# Designing a minibinder against a putative venom gland protein

The target is a putative venom gland protein from Megacormus gertschi.

Target sequence: MKVFLTAALIAFVCATTQAFTDKETHEMFCSIPDPLAARWIDCIIKDAPESISKITGIIFECVDKYWEVTGPGDSILGVICYPEIVEDPNVKDCVEEKGKDLPHPSTEELQSMEEKIGPCFASAK

Starting binder: DDYLFLIEFIRAIKSFFENSEDFFEELKEYLEESDEDNSELLKRLEELRKEAGGDEKKFTIYLIAFFAELFKEQ

Co-folded model of the target and the binder:
């Protein structure tokens, strides 16, 4: 009896310890071809609550001013995956200035966005 | 810290990647619901599952590569 329970616990722990690190997640996300990732993000943020759409709009406005991007999803992809964009002082200053008084999205608003990640993955074409 | 939303966005992506079976099911469902004959692509998708051998990190890497190939402009 104890041997079976111990073996089951070891198997369960091994299965649950395969979680990705933040670095691994970033590397995997940034390995997706830019057009696909941009379309995926556009789907996720489409019709988002006002708190989220204001933030994504500011990122797009600020990035688009200095870098060639096709839309909000492409601008988010750029900031996440391209150090030259996220570290650009013009982009940083723009986002800081325009975003300084924006409220942080609620847990419920962020959860509604998270629920779109799977379905939007299938429709990113 | 002006990019707090992006931190939360990446955490959400992480959760999706950690669920490699959900990732697989979304790809499978997409291919099955298409009007096109995707029987060969579905076969390759199942082969990737077997090749991963129960290693979820390996499986997610294979699924990302499959996704990228599937939607790459040719």
């Amino acid at each position: 009896m104890k041997v079976f329970l111990t073996a089951a616990l070891i198997a369960f722990v091994c299965a649950t310890t395969q979680a990705f690190t933040d670095k691994e997640t970033h590397e995997m996300f940034c390995s997706i071809p830019d057009p696909l990732a941009a379309r995926w993000i556009d789907c996720i943020i489409k019709d988002a609550p006002e708190s989220i759409s204001k933030i994504t709009g500011i990122i797009f406005e600020c990035v688009d001013k200095y870098w060639e991007v096709t839309g909000p999803g492409d601008s988010i992809l750029g900031v996440i995956c391209y150090p030259e964009i996220v570290e650009d002082p013009n982009v940083k200053d723009c986002v800081e200035e325009k975003g300084k008084d924006l409220p942080h999205p609620s847990t419920e608003e962020l959860q509604s966005m998270e629920e779109k990640i799977g379905p939007c993955f299938a429709s990113a074409k | 810290d002006d990019y707090l939303f992006l931190i939360e966005f990446i955490r959400a992506i992480k959760s999706f990647f950690e669920n490699s079976e959900d990732f697989f099911e979304e790809l499978k469902e997409y291919l099955e619901e298409s009007d096109e004959d995707n029987s060969e692509l579905l076969k390759r998708l199942e082969e990737l599952r077997k090749e991963a051998g129960g290693d979820e990190k390996k499986f997610t890497i294979y699924l990302i590569a499959f996704f990228a190939e599937l939607f790459k402009e040719q």

Nothing here is measured: structures and outcomes alike are computed predictions.

## The binder's periphery and helix 2

With the D1S/E29I/G53I variant, is the binder expected to become less sticky toward the target?

Prediction: No, it becomes stickier. Positions 1 and 53 lie in loops and position 29 in helix 2. None holds a steady contact with the target before or after, so the contacts do not explain the gain. All three edits are carried forward.

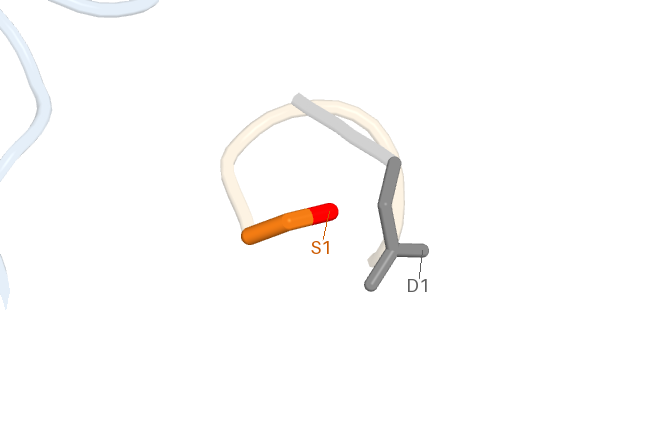
D1S has no target residue near enough to draw; close-ups show the old side chain in gray, the new one in orange and any target residues in blue. Throughout, dashed lines are the polar contacts of just the one model drawn; the description keeps to bonds found in a majority of the models.

Is the R11K/E26D/L27D variant predicted to bind the target more strongly?

Prediction: No, it appears to bind far more weakly, with no reliable placement on the target. In the best design so far, R11 has no lasting partner, while helix 2 rests E26 on target G118 and P119, and L27 on target F121. Putting a charge against that aromatic ring is a plausible cause, though L27D is not tested alone.

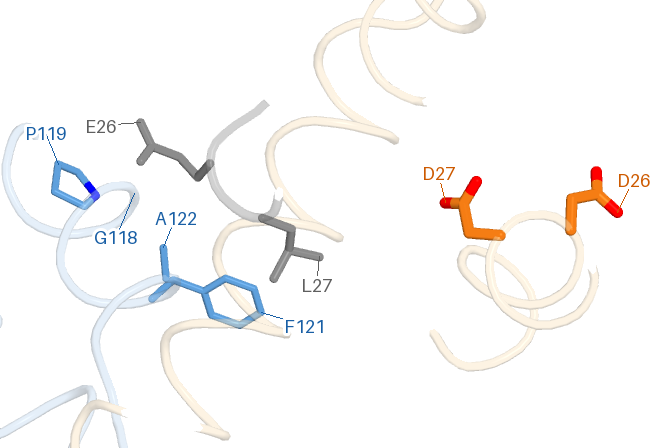
E26D/L27D with target G118, P119, F121 and A122.

## The end of helix 4

Would you rate F67L as positive, negative or null for predicted affinity?

Prediction: Strongly positive, most likely. Leucine keeps the phenylalanine's partners, target L36 and F121. Elsewhere, binder I10 gains contact with target F29, binder F17 with target I32, and binder T60 with target M28. A smaller hydrophobic side chain may let the helices settle more closely against the target. F67L is kept.

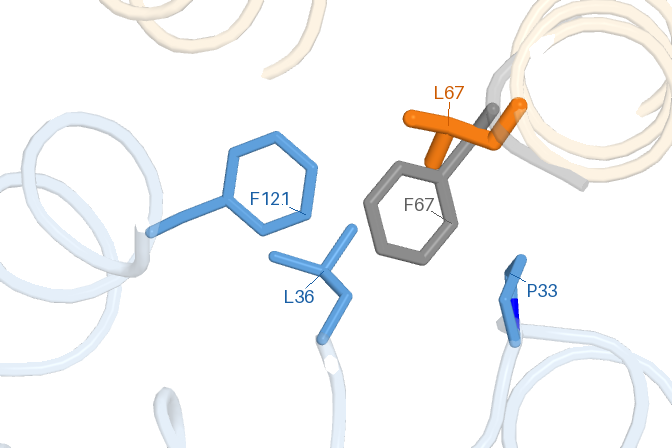
F67L with target P33, L36 and F121.

Does F71Y make the modelled binder less sticky?

Prediction: Yes, much less sticky. The ring stays on target P33 but trades target L36 for P35. Binder F17 also loses target I32, and binder I29 loses a contact it has by now made with target A122. The added hydroxyl may suit this nonpolar patch poorly and shift the binder, so F71 stays.

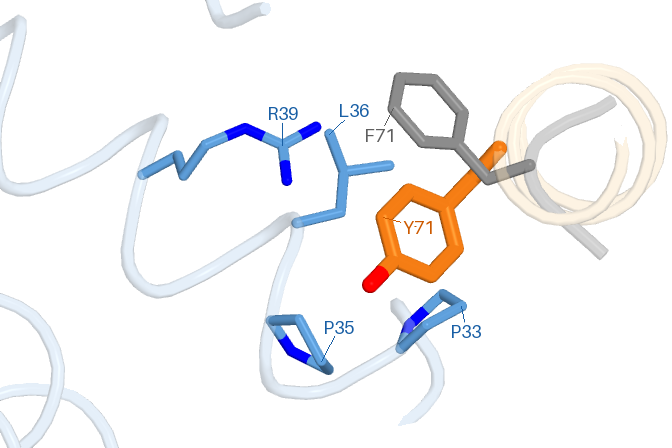
F71Y with target P33, P35, L36 and R39.

## Helix 1 and the target's acidic patch

Is the K14R variant predicted to bind more strongly?

Prediction: No, it appears comparable. Arginine preserves the salt bridge to target D22 and the contact with target T25. It lies against target F20 instead of hydrogen bonding to its backbone, and binder I10 gains target T25. Either positive side chain seems to serve, and the edit is not adopted here.

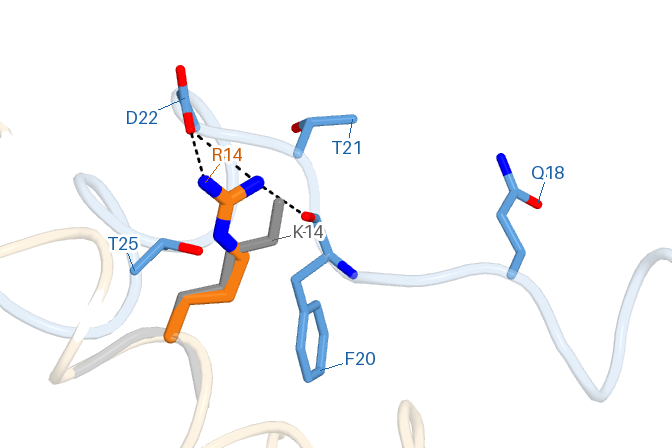
K14R with target F20, D22 and T25.

Is E8Q/F16Y/S34N positive, negative or null for computed affinity?

Prediction: Strongly negative, most likely, and no dependable complex emerges. Beforehand, binder E8 lies on target L110, loop residue S34 grazes target K125, and binder F16 sits among target W40, I117, G118 and F121. Burying a hydroxyl in that hydrophobic cluster could be costly, but the edits cannot be separated.

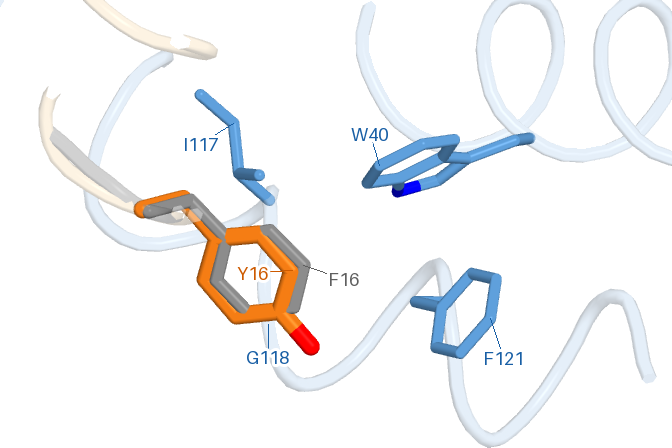
F16Y with target W40, I117, G118 and F121.

With K57D, should we expect a less sticky binder?

Prediction: Yes, far less sticky. From helix 4, K57 forms a salt bridge with target E24, lies along target A19 and F20, and hydrogen bonds to the backbone of A19. Aspartate keeps none of this, presumably because it is short and shares the charge of E24. Nearby contacts rearrange too, with binder F17 leaving target F29 and I32 for W40.

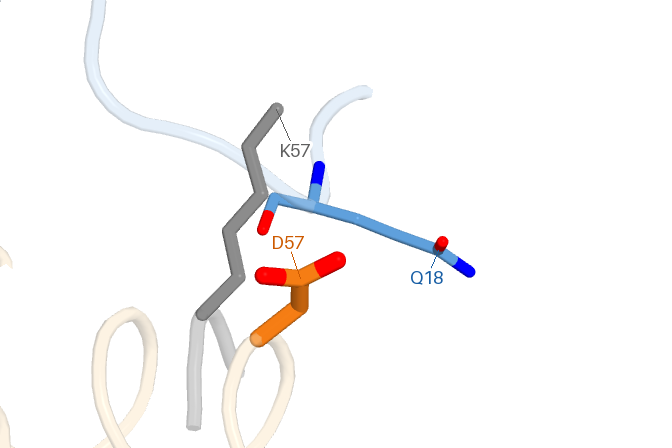
K57D with target Q18.

Is the E8I variant predicted to bind more strongly?

Prediction: No, it appears to bind more weakly. Both side chains reach from helix 1 to target L110, so the more hydrophobic one finds no new partner. Binder T60 loses target M28, but the local contacts offer no clear reason for the decline.

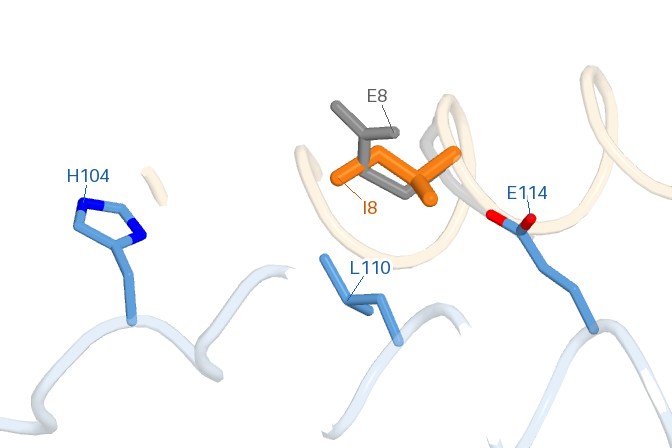
E8I with target H104, L110 and E114.

## The start of helix 1 and the loop after helix 2

How would you rate F5Y/S34V/L67M for predicted affinity: positive, negative or null?

Prediction: Very negative, most likely, leaving the binder's position uncertain. In the best design so far, F5 nestles among target I52, I55, T56, L110 and M113, L67 meets target L36 and F121, and S34 skims target K125. A hydroxyl in the largely nonpolar pocket around F5 may hurt, as may a more flexible side chain at 67 or a branched one in the loop.

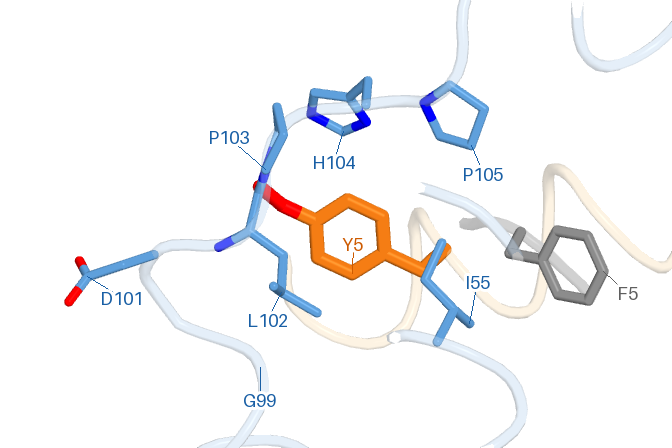
F5Y with target I55, G99, L102 and H104.

Does S34Q leave the modelled binder less sticky?

Prediction: Yes, much less sticky. Serine and glutamine both only brush target K125, so the contacts do not account for the drop. The result does warn that the earlier combinations editing position 34 may owe some of their losses to this loop.

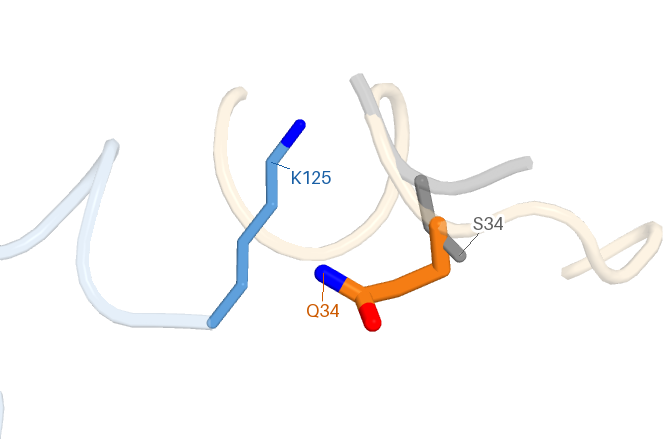
S34Q with target K125.

Is the F9K variant predicted to hold the target more strongly?

Prediction: No, it appears to bind far more weakly, and no convincing bound arrangement is found. Binder F9 fills a hydrophobic pocket lined by target F29, I41, I44, I80 and M113. Lysine removes the ring and would probably bury a charge with nothing to balance it.

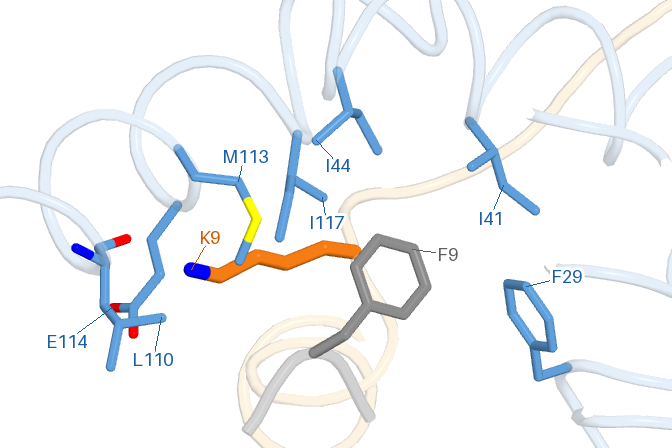
F9K with target F29, I41, I44 and M113.

Is L4R positive, negative or null for expected affinity?

Prediction: Null, most likely. Leucine and arginine both lean on target H104. Arginine's long carbon chain may stand in for leucine, suggesting that this position can accommodate a charge. The best design so far retains L4.

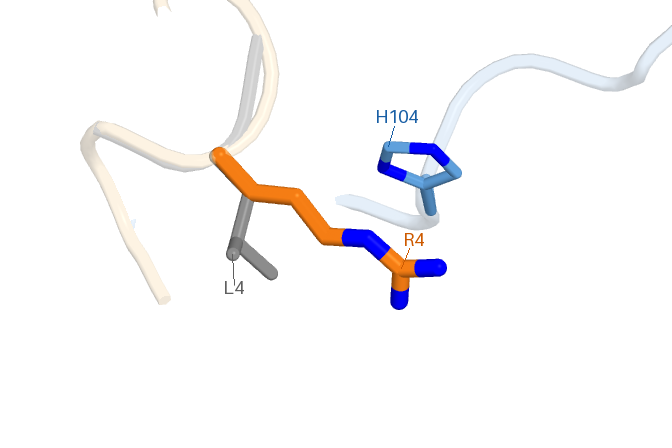
L4R with target H104.

## Across the helical binding face

With E8I/E33N/K57D, is the binder expected to become less sticky?

Prediction: Yes, far less sticky. In helix 2, N33 turns a glancing contact with target K125 into packing and a backbone hydrogen bond, while binder I8 stays on target L110. However, binder D57 gives up target A19, F20 and E24. E8I and K57D are each unfavorable alone, and the new hydrogen bond evidently does not make up for them.

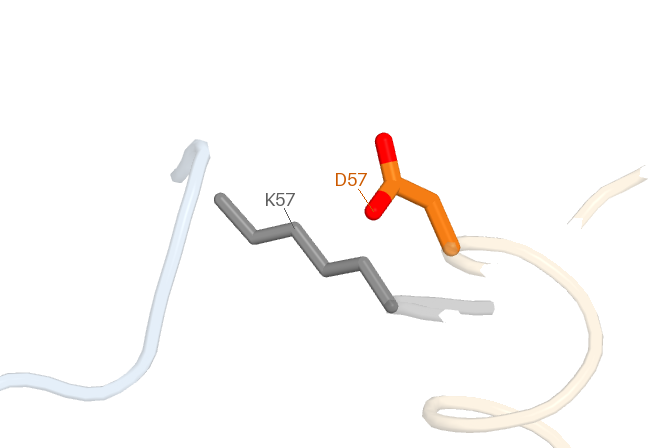
K57D, with no target residue close enough to show.

Is the L4T/I13N/F17L variant predicted to bind more strongly?

Prediction: No, it appears to bind much more weakly and cannot be placed with confidence. Before these helix 1 edits, L4 touches target H104, I13 meets target F29, W40 and I117, and F17 spans target F20, M28, F29 and I32. A polar residue at 13 and a smaller one at 17 plausibly erode the hydrophobic core, though neither is tested alone.

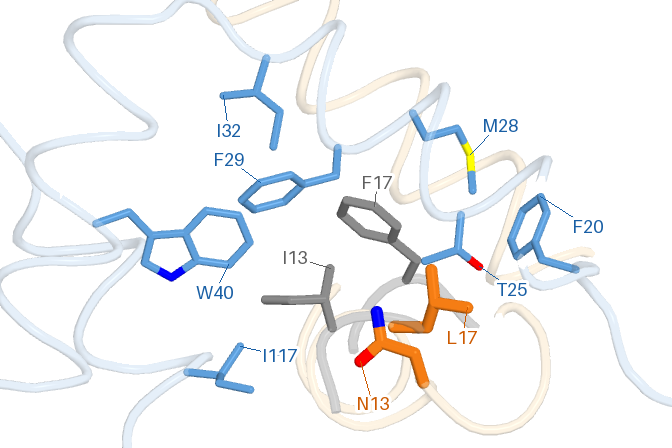
I13N/F17L with target F20, M28, F29, I32, W40 and I117.

Would you call K14R/F17W/E18D positive, negative or null for modelled affinity?

Prediction: Strongly negative, most likely, with no trustworthy bound structure. K14R alone changes little, which points toward the other edits or the combination. Tryptophan may be too bulky for the space beside target M28 and F29. Aspartate may be too short to keep the hydrogen bond from binder E18 to the backbone of target F20.

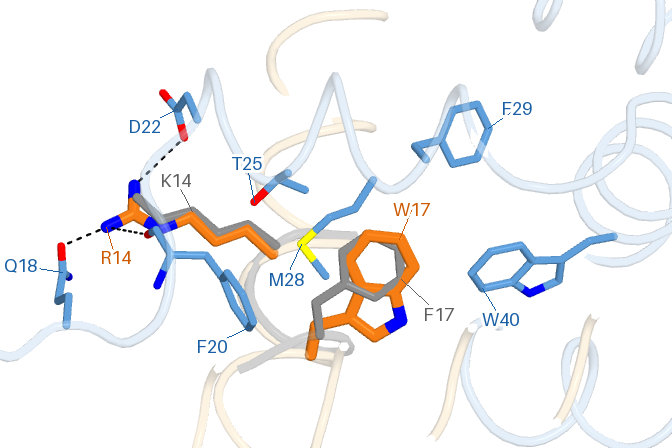
K14R/F17W with target F20, D22, M28, F29 and W40.

Is Y30F expected to make the binder less sticky?

Prediction: Yes, less sticky. This helix 2 ring keeps target A122 and K125 but exchanges target L36 for A124. The tyrosine's hydroxyl may help it reach or orient toward L36, and Y30 is retained.

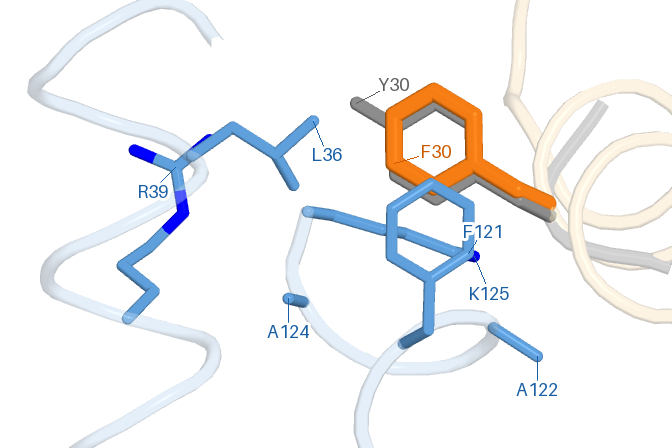
Y30F with target L36, A122, A124 and K125.

Is the K14R/L27V/A52F variant predicted to bind more strongly?

Prediction: Yes, it appears to bind more strongly. R14 keeps the salt bridge to target D22, V27 maintains hydrophobic contact with target F121, and position 52 in helix 3 has no steady target partner either way. Binder R11 gains a salt bridge to target D22, binder I10 reaches target T25, and binder F17 adds target W40, although binder T60 loses target M28. Since K14R alone is neutral, the gain probably involves L27V, A52F or the combination. All three edits are kept.

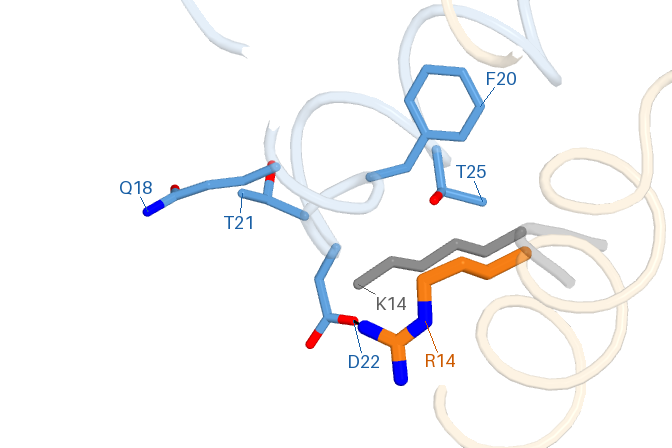
K14R with target Q18, F20, T21, D22 and T25.

## The whole interface

The best design overall carries D1S/K14R/L27V/E29I/A52F/G53I/F67L. It is predicted to bind far better than the starting binder, and its interface is modelled with confidence.

Final binder: SDYLFLIEFIRAIRSFFENSEDFFEEVKIYLEESDEDNSELLKRLEELRKEFIGDEKKFTIYLIAFLAELFKEQ

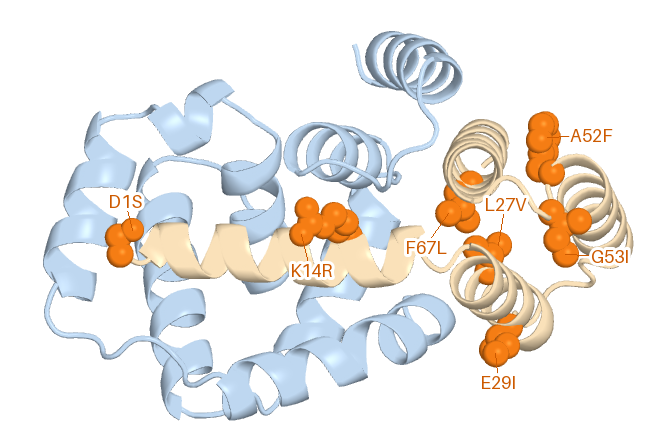
The final complex, with the target in pale blue, the binder in pale orange and side chains that differ from the start as orange spheres.

The predictions favor a hydrophobic face on binder helix 1, where F5, L6, F9, I10, I13, F16 and F17 cover a target surface that includes F29, W40, I80, M113 and I117. Beside it, they favor modest aliphatic side chains against target F121: leucine over phenylalanine at binder position 67, and valine or leucine at 27. Near target L36, they prefer tyrosine at binder position 30 but phenylalanine at 71.

Around this core, the predictions favor positive charges facing target D22 and E24, with lysine or arginine at binder position 14 and lysine at 57. They also favor keeping binder E8 and S34, for reasons the contacts leave unclear. Edits to avoid are a charge like lysine's at 9, aspartate at 57 and an added hydroxyl at 71. Polar replacements at 5, 13, 16 and 27, resizing F17 and shortening E18 also look risky, though that evidence comes only from combined edits.